# Reading an antibody interface, side chain by side chain

The target was an Ada DNA repair metal-binding domain-containing protein from Bacteria candidate phyla, possibly a single domain of it.

Target sequence: MAINVNSRFGFRFLGDLKNKIYHDLYNEKHDCRVNQIITSGNGVRFEPDNEQQAEKEGFSKCSNCLK

The starting design was an antibody Fv, with heavy (HC) and light (LC) chains each numbered sequentially.

Starting sequences: VH: EVQLVESGGGLVQPGGSLRLSCAASGFKVKKYGAHWVRQAPGKGLEWVAYINPQLLQIYYADSVKGRFTISADTSKNTAYLQMNSLRAEDTAVYYCARAGVDEDTDTVYFDYWGQGTLVTVSS VL: DIQMTQSPSSLSASVGDRVTITCRASQSIDDDLAWYQQKPGKAPKLLIYSASTLQSGVPSRFSGSRSGTDFTLTISSLQPEDFATYYCQQNDLFLGSTFGQGTKVEIK

This is the structural model for those sequences.
């Protein structure tokens, strides 16, 4: 099982409504600009919290944290 | 215009409870969240708690975990801090704040603060 | 956790003096540092963010700088309205958000 306790937000996958990409917060990179996504009100969670759900909702992988 | 107004402070006995409110305007608490920061008399600033309702995020400082509960009513654009099992060291002015972000560095800072509400925990 | 060591805890200065306040981070935080001014009975006011960027409306006599993990707030020529308490804040994440202990600047 991947290390899931390192997310500072208490969930794993963060969607960016503006750019339609999603990020893995367990592998967060500075270039993901996570603070901007959240403070601009563009952040969304997925239910369930996994890649399949994010892609079903039309989000694409971030090239930095989801290689 | 962004504004934050705290209310609900007062005098309370040790072991007692008190609920603070932070009424926001000019932004949606549902999307951006809200922070609580406190300052004991003559002392420095201490971050207390954060809620972001859209992301279902709630975080507490270790000093208040298990005793304080942050919540929000998004229909009233208001955040709350329920304080239980109050102690003398919880005596402080409680501020609510909103975070801004720097586009270049992705750094966070508190750009808007309320006026504060005083909580006094004394026999 | 990241700790912020702010110094001095207080200082006395005259109008016109150059005043320097420092914060040291316990580990690298890049430019994730803000400075706040607080006057008695008032909420803190943001002065500087990202270590060196001046907030809109803040006088140009205020400046911030960084050298490694050492951060400096400078007031080039102290004015009567600058007598206040100043706080640095490490602002990387609110999970690790930490304020310095504050520096009270008093009139000599």
């Amino acid at each position: 099982m991947a290390i899931n306790v390192n997310s500072r937000f208490g969930f794993r996958f963060l969607g960016d409504l503006k750019n339609k990409i999603y990020h893995d917060l367990y592998n967060e990179k500075h270039d993901c600009r996570v603070n901007q996504i959240i403070t601009s009100g563009n952040g969304v969670r997925f239910e369930p919290d996994n890649e399949q759900q994010a892609e079903k909702e039309g989000f694409s992988k971030c090239s930095n944290c989801l290689k | 215009e962004v504004q934050l107004v705290e209310s609900g402070g007062g005098l309370v006995q040790p072991g007692g409870s008190l609920r603070l409110s932070c009424a926001a305007s000019g932004f949606k608490v549902k999307k951006y969240g809200a922070h609580w920061v406190r300052q004991a008399p003559g002392k420095g600033l201490e971050w207390v708690a954060y809620i972001n309702p859209q992301l279902l995020q709630i975080y507490y400082a270790d000093s208040v975990k298990g005793r304080f509960t942050i919540s929000a009513d998004t229909s009233k654009n208001t955040a709350y801090l329920q304080m239980n099992s109050l102690r003398a060291e919880d005596t402080a002015v409680y501020y609510c704040a909103r975070a801004g972000v720097d586009e270049d560095t992705d750094t966070v800072y508190f750009d808007y603060w309320g006026q504060g509400t005083l909580v006094t925990v004394s026999s | 956790d990241i700790q912020m060591t702010q110094s001095p805890s207080s200082l006395s200065a005259s109008v016109g003096d150059r005043v320097t306040i420092t914060c040291r981070a316990s580990q690298s935080i890049d430019d994730d540092l803000a400075w706040y001014q607080q006057k008695p009975g008032k909420a803190p006011k943001l002065l500087i963010y990202s270590a060196s960027t001046l907030q809109s409306g803040v006088p140009s006599r205020f400046s911030g700088s960084r050298s490694g993990t050492d951060f400096t707030l400078t007031i080039s020529s102290l004015q009567p309205e600058d007598f206040a308490t100043y706080y640095c804040q490490q602002n990387d994440l609110f999970l690790g958000s930490t304020f310095g202990q504050g520096t009270k600047v008093e009139i000599k």

HC CDR-H3 lay along target R33 and the helix from N35 to T39, while CDR-H1 met target T39 to G41. CDR-H2 reached target I38, G43 to R45, and a loop bearing R8, F9 and F11, which LC CDR-L3 also touched.

All structures and binding outcomes here came from computational prediction, not measurement. Each variant was built on the reference, meaning the best design so far, and compared with it.

## 1. HC N52→H/L56→R, LC N91→F

HC N52 grazed target I38, HC L56 grazed target R45, and LC N91 had no steady contact. The predicted binding outlook was positive, and this variant became the reference.

HC H52 hydrogen-bonded to the target I38 backbone, and HC R56 packed against target R45 despite their like charges. LC F91 remained uninvolved, so the HC replacements seemed the likelier contributors.

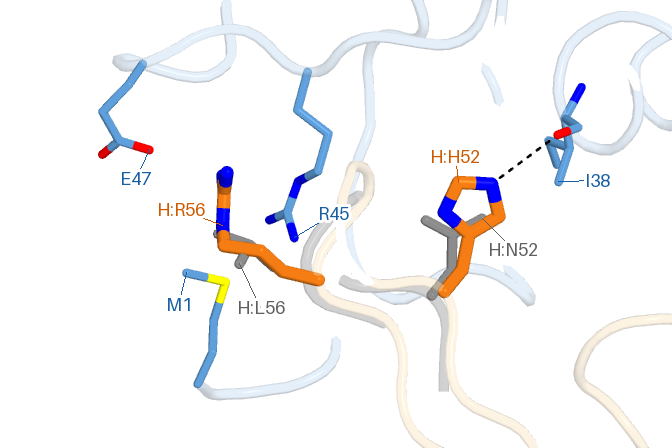
HC N52→H/L56→R near target I38, R45 and E47, with old side chains gray, new ones orange and target residues blue. Each close-up shows one of several predicted models, with close polar atoms joined by dashes; some don't hold up in repeat predictions, and the text doesn't count them.

## 2. HC L55→D/R56→E, LC F94→M

HC L55 rested against target I38 and G43 to R45, HC R56 against target R45, and LC F94 against target F9 and I38. Given these replacements, the binder was predicted to bind far worse.

No reliable pose emerged. Burying a carboxylate in the leucine's place was plausibly costly, even with target R45 nearby.

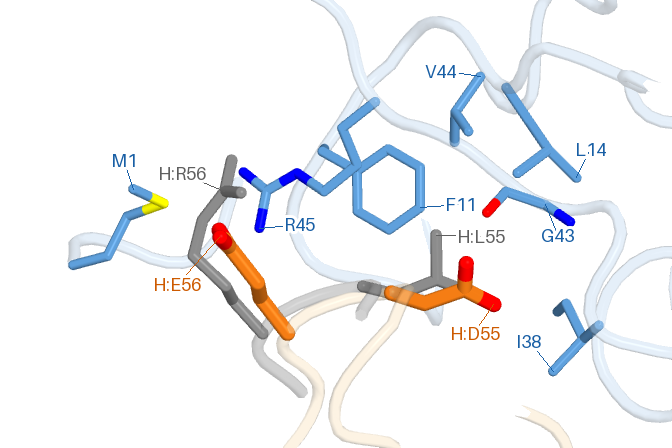
HC L55→D/R56→E laid onto the earlier pose, near target I38, V44 and R45.

## 3. HC D104→N, LC F94→Y

HC D104 bonded to target R33 through its own backbone, and LC F94 touched target F9 and I38. Predicted affinity came out about even, and the reference stayed.

HC N104 kept the bond, which needed no particular side chain. LC Y94, still aromatic, lay against target R8 and F9.

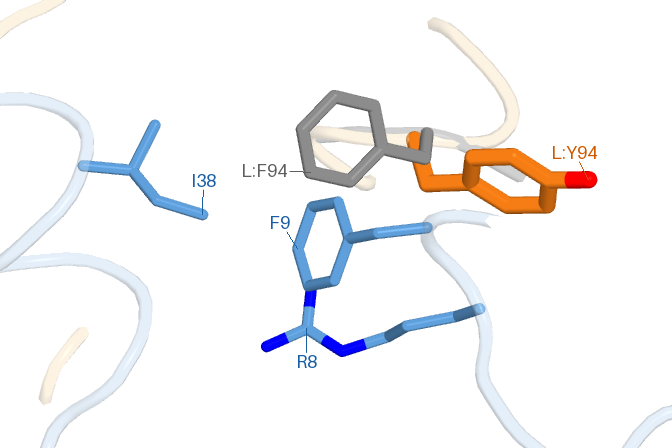
LC F94→Y beside target R8, F9 and I38.

## 4. HC Q57→A, LC D92→G

HC Q57 packed against target F9 and F11 and hydrogen-bonded to the F9 backbone. LC D92 formed a salt bridge with target R8. The predicted outlook was negative.

HC A57 touched only target F9, and the salt bridge vanished. Trimming both side chains apparently removed interactions without supplying substitutes.

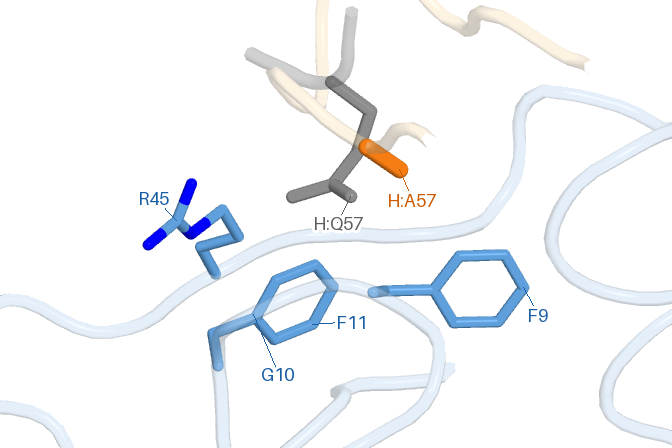
HC Q57→A beside target F9 and F11.

## 5. HC Y32→F/V101→L

HC Y32 sat against target T39 and S40, and HC V101 against target N35, Q36 and T39. With this pair, the binder was expected to bind far worse.

The model found no convincing pose. Leucine may have crowded the helix, or the tyrosine hydroxyl may have mattered; the two were not separated.

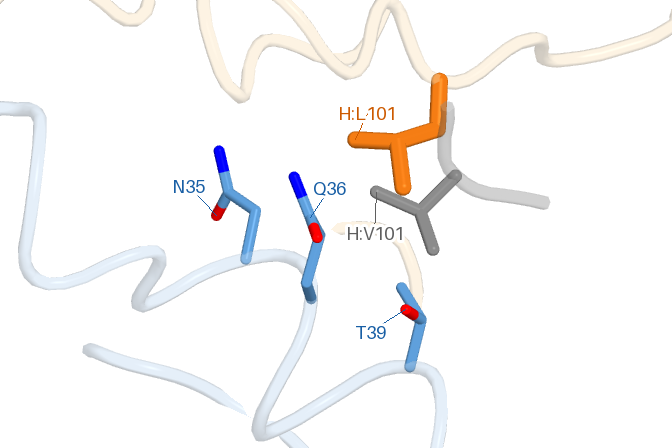
HC V101→L beside target N35, Q36 and T39.

## 6. HC Q57→Y, LC D92→G

Again, HC Q57 contacted target F9 and F11, and LC D92 paired with target R8. Computed affinity came out far ahead, making this the new reference.

HC Y57 packed against target F9, while HC L55 gained target F11 and L14. Variant 4 had also lost the salt bridge and differed only at HC 57, so tyrosine accounted for the gap between them. Its ring probably covered this hydrophobic patch better than alanine could.

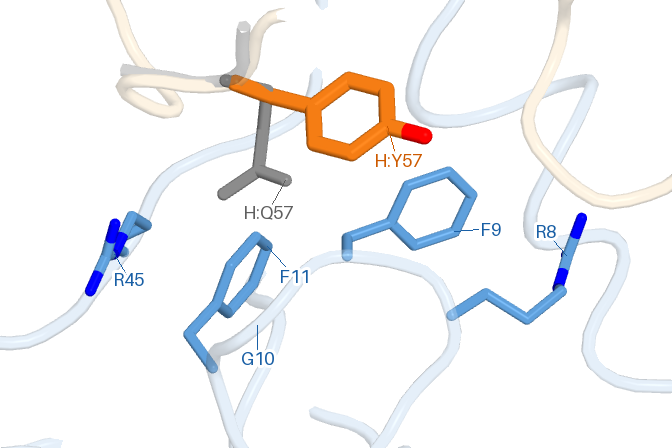
HC Q57→Y beside target R8, F9 and F11.

## 7. HC Y32→S/Y57→F/E103→D

HC Y32 touched target S40 and G41 and bonded to the S40 backbone. HC Y57 met target F9, and HC E103 formed a salt bridge with target K18. The modelled binding outlook was negative.

HC F57 reached target F9, F11 and I38, but HC S32 only brushed target T39. HC D103 traded the salt bridge for a hydrogen bond to target Q36. The shortened side chains may have cost more than phenylalanine offered.

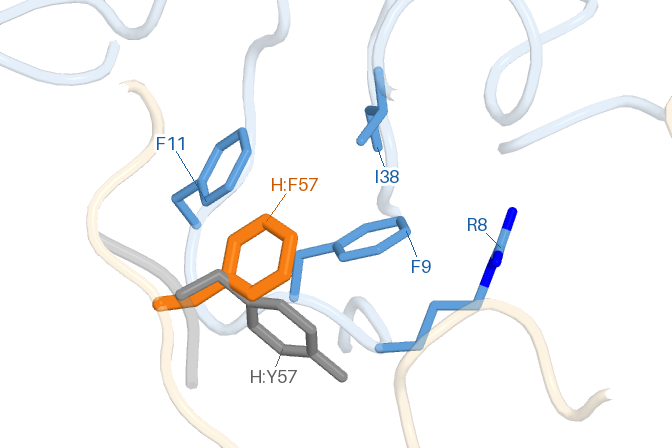
HC Y57→F beside target F9, F11 and I38.

## 8. HC Y32→S/D104→Y

HC Y32 held target S40 and G41, and the HC D104 backbone bonded to target R33. So changed, the binder was predicted to bind worse.

HC Y104 kept its backbone bond, and HC S32 bonded to the target T39 backbone. The pose shifted, and HC L55 lost target F11 and L14. Serine's appearance in both setbacks suggested that the HC Y32 ring helped seat the binder.

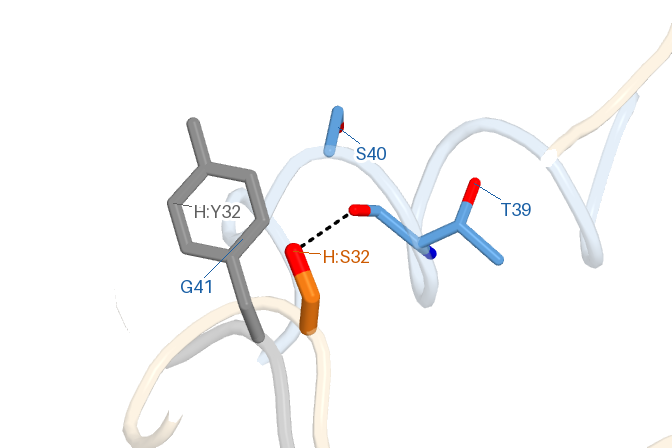
HC Y32→S beside target T39, S40 and G41.

## 9. HC H52→N/R56→G, LC L95→P

HC H52 bonded to the target I38 backbone. HC R56 packed against target R45 and by now formed a salt bridge with target E47. LC L95 touched target F9. Predicted affinity fell far behind the reference.

In a shifted pose, HC N52 merely packed against target I38, HC G56 lost contact, and LC P95 skimmed target N35. Several anchors had gone together, and glycine and proline may also have altered the loops.

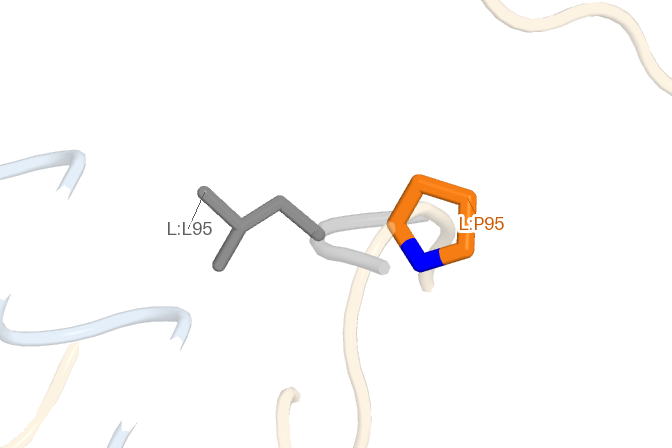
LC L95→P, with the old binder laid onto the new pose and no target residue near enough to draw.

## 10. HC L55→F, LC F94→L

HC L55 nestled among target F11, L14, I38 and G43 to R45, its backbone bonding to R45. LC F94 leaned on target R8. The predicted outlook was strongly negative.

HC F55 kept those neighbors and added target F9, but lost the backbone bond, and HC R56 lost its salt bridge. LC L94 hardly reached the target. The larger ring at HC 55 possibly disturbed the fit despite touching more residues.

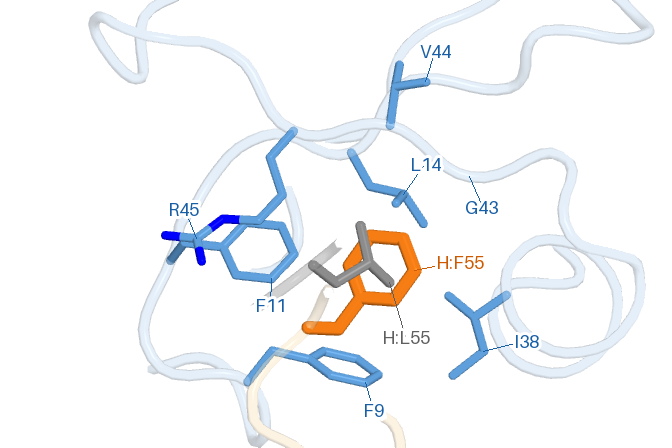
HC L55→F among target F9, F11, L14, I38 and R45.

## 11. HC V108→Q, LC L93→E

HC V108 touched target T39, while LC L93 packed against target R8 and bonded to it through the LC backbone. Given both replacements, the binder was expected to bind far worse.

HC Q108 touched target N35 and hydrogen-bonded to T39. LC E93 kept the backbone bond but lost the packing and formed no salt bridge. Polar groups seemed poor substitutes for nonpolar contact here.

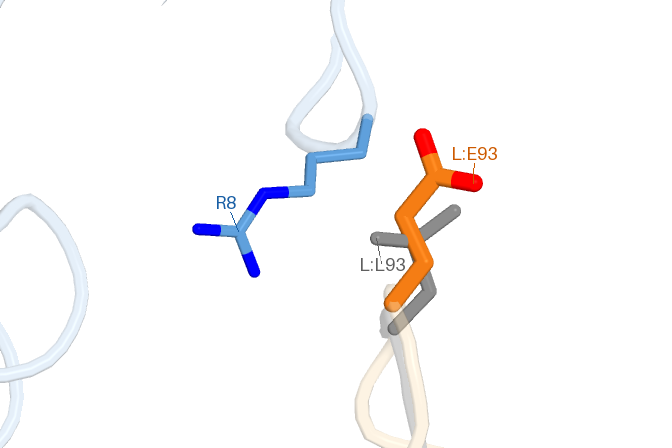
LC L93→E beside target R8.

## 12. LC F94→Y/L95→W

LC F94 contacted target R8, and LC L95 target F9. Computed affinity came out far behind.

LC Y94 stayed on target R8, but LC W95 moved to target N35 and I38 as the pose shifted. Since LC F94→Y had been tolerated in variant 3, tryptophan's bulk was the likelier problem.

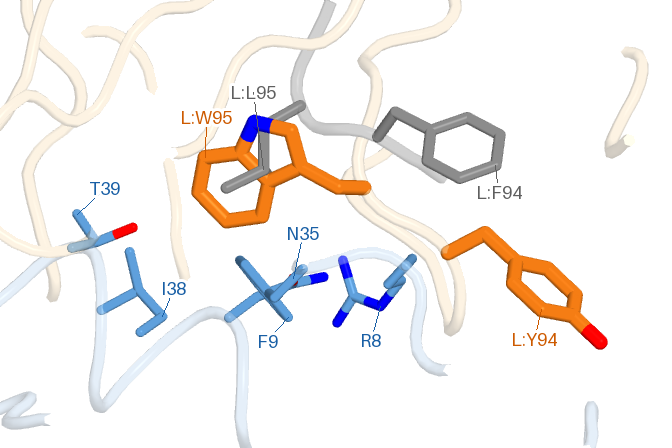
LC F94→Y/L95→W near target R8, F9, N35 and I38.

## 13. HC D106→L/V108→I

HC D106 lay against target R33 and Q36 and bonded to the Q36 backbone. HC V108 touched target T39. The predicted outlook was positive, and the variant became the reference.

HC L106 packed against target R33, its own backbone bonding to Q36, while HC I108 spanned target N35, Q36 and T39. Broader nonpolar cover of this polar helix probably helped, although neither replacement was tested alone.

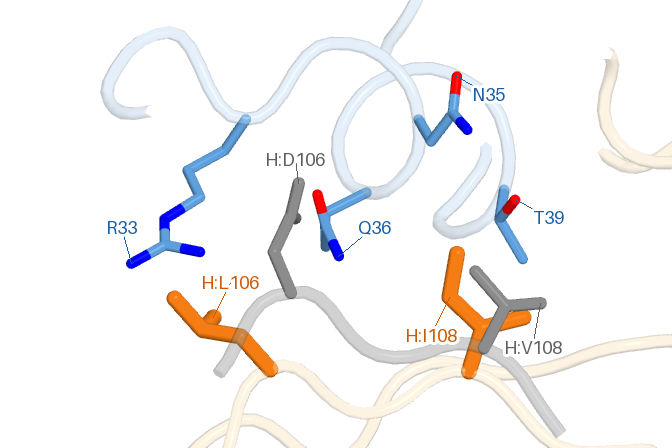
HC D106→L/V108→I near target R33, N35, Q36 and T39, with the old binder laid onto the new pose.

## 14. HC Y57→A, LC L95→Y

HC Y57 met target F9, and LC L95 now touched target F9, N35 and I38. With these replacements, the binder was predicted to bind far worse.

HC A57 still reached target F9, but LC Y95 retained only target N35. The hydrophobic patch had probably lost cover from both chains.

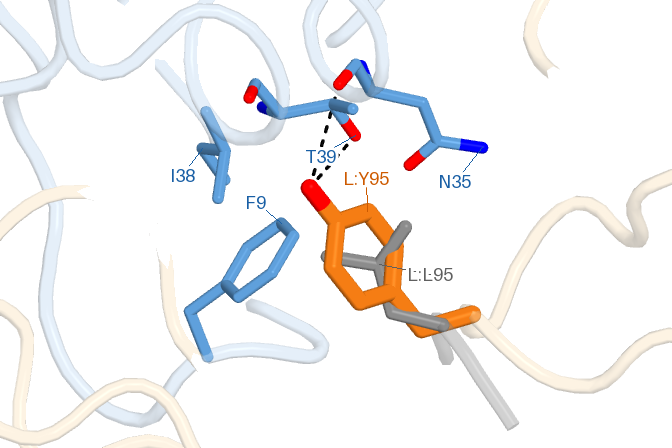
LC L95→Y near target F9, N35 and I38.

## 15. HC K31→S/Y57→I

HC K31 brushed target I38 and G41, and HC Y57 rested on target F9. Predicted affinity came out roughly even, leaving the reference unchanged.

HC S31 touched target G41, and HC I57 reached target F9, F11 and I38. Hydrophobic bulk at HC 57 apparently mattered more than aromaticity.

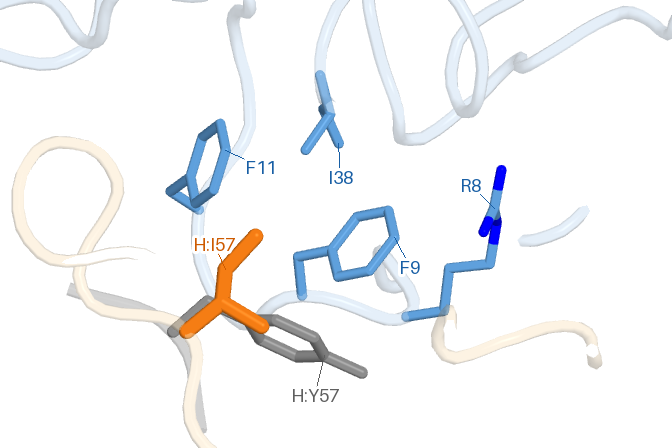
HC Y57→I beside target F9, F11 and I38.

## 16. LC D30→Q/L95→Y

LC D30 had no lasting contact, whereas LC L95 touched target F9, N35 and I38. The modelled outlook was strongly negative.

Neither new residue held a steady contact, and LC L93 lost its backbone bonds to target R8 and N35. As in variant 14, tyrosine seemed to fit poorly in the leucine's place.

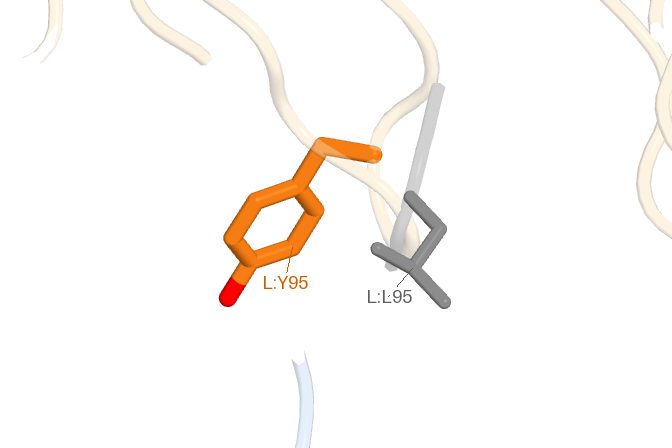
LC L95→Y, with the old binder laid onto the new pose and no target residue near enough to draw.

## What the predictions favored

Variant 13 was the best overall, carrying HC N52→H/L56→R/Q57→Y/D106→L/V108→I and LC N91→F/D92→G. Its modelled interface was confident, and it was predicted to bind far better than the start.

Final sequences: VH: EVQLVESGGGLVQPGGSLRLSCAASGFKVKKYGAHWVRQAPGKGLEWVAYIHPQLRYIYYADSVKGRFTISADTSKNTAYLQMNSLRAEDTAVYYCARAGVDEDTLTIYFDYWGQGTLVTVSS VL: DIQMTQSPSSLSASVGDRVTITCRASQSIDDDLAWYQQKPGKAPKLLIYSASTLQSGVPSRFSGSRSGTDFTLTISSLQPEDFATYYCQQFGLFLGSTFGQGTKVEIK

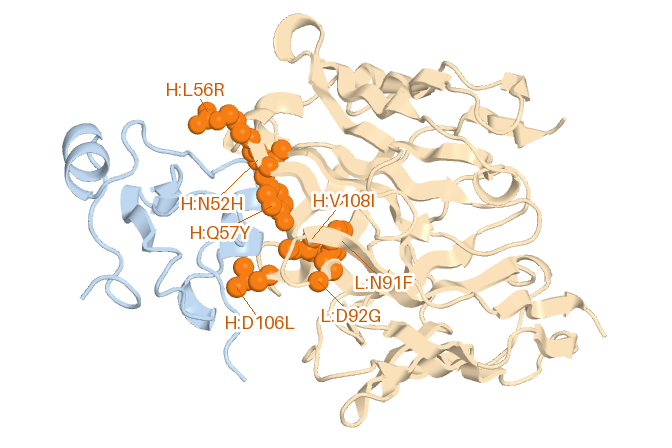
The final complex, with the target pale blue, the binder pale orange and the changed side chains as orange spheres.

The predictions favored close hydrophobic cover of target F9, F11, L14 and I38, supplied by leucines at HC 55 and LC 95 and tyrosine or isoleucine at HC 57. Along target R33 to T39, they favored aliphatic HC V101, L106 and I108. Around these, they favored HC Y32 on target S40 and G41, HC H52 on target I38, HC R56 paired with target E47, and LC L93 and an aromatic LC 94 against target R8.

The choices to avoid, mostly inferred from combined replacements, were aspartate or phenylalanine at HC 55, proline or large rings at LC 95, alanine at HC 57, serine at HC 32, and polar side chains at HC 108 and LC 93.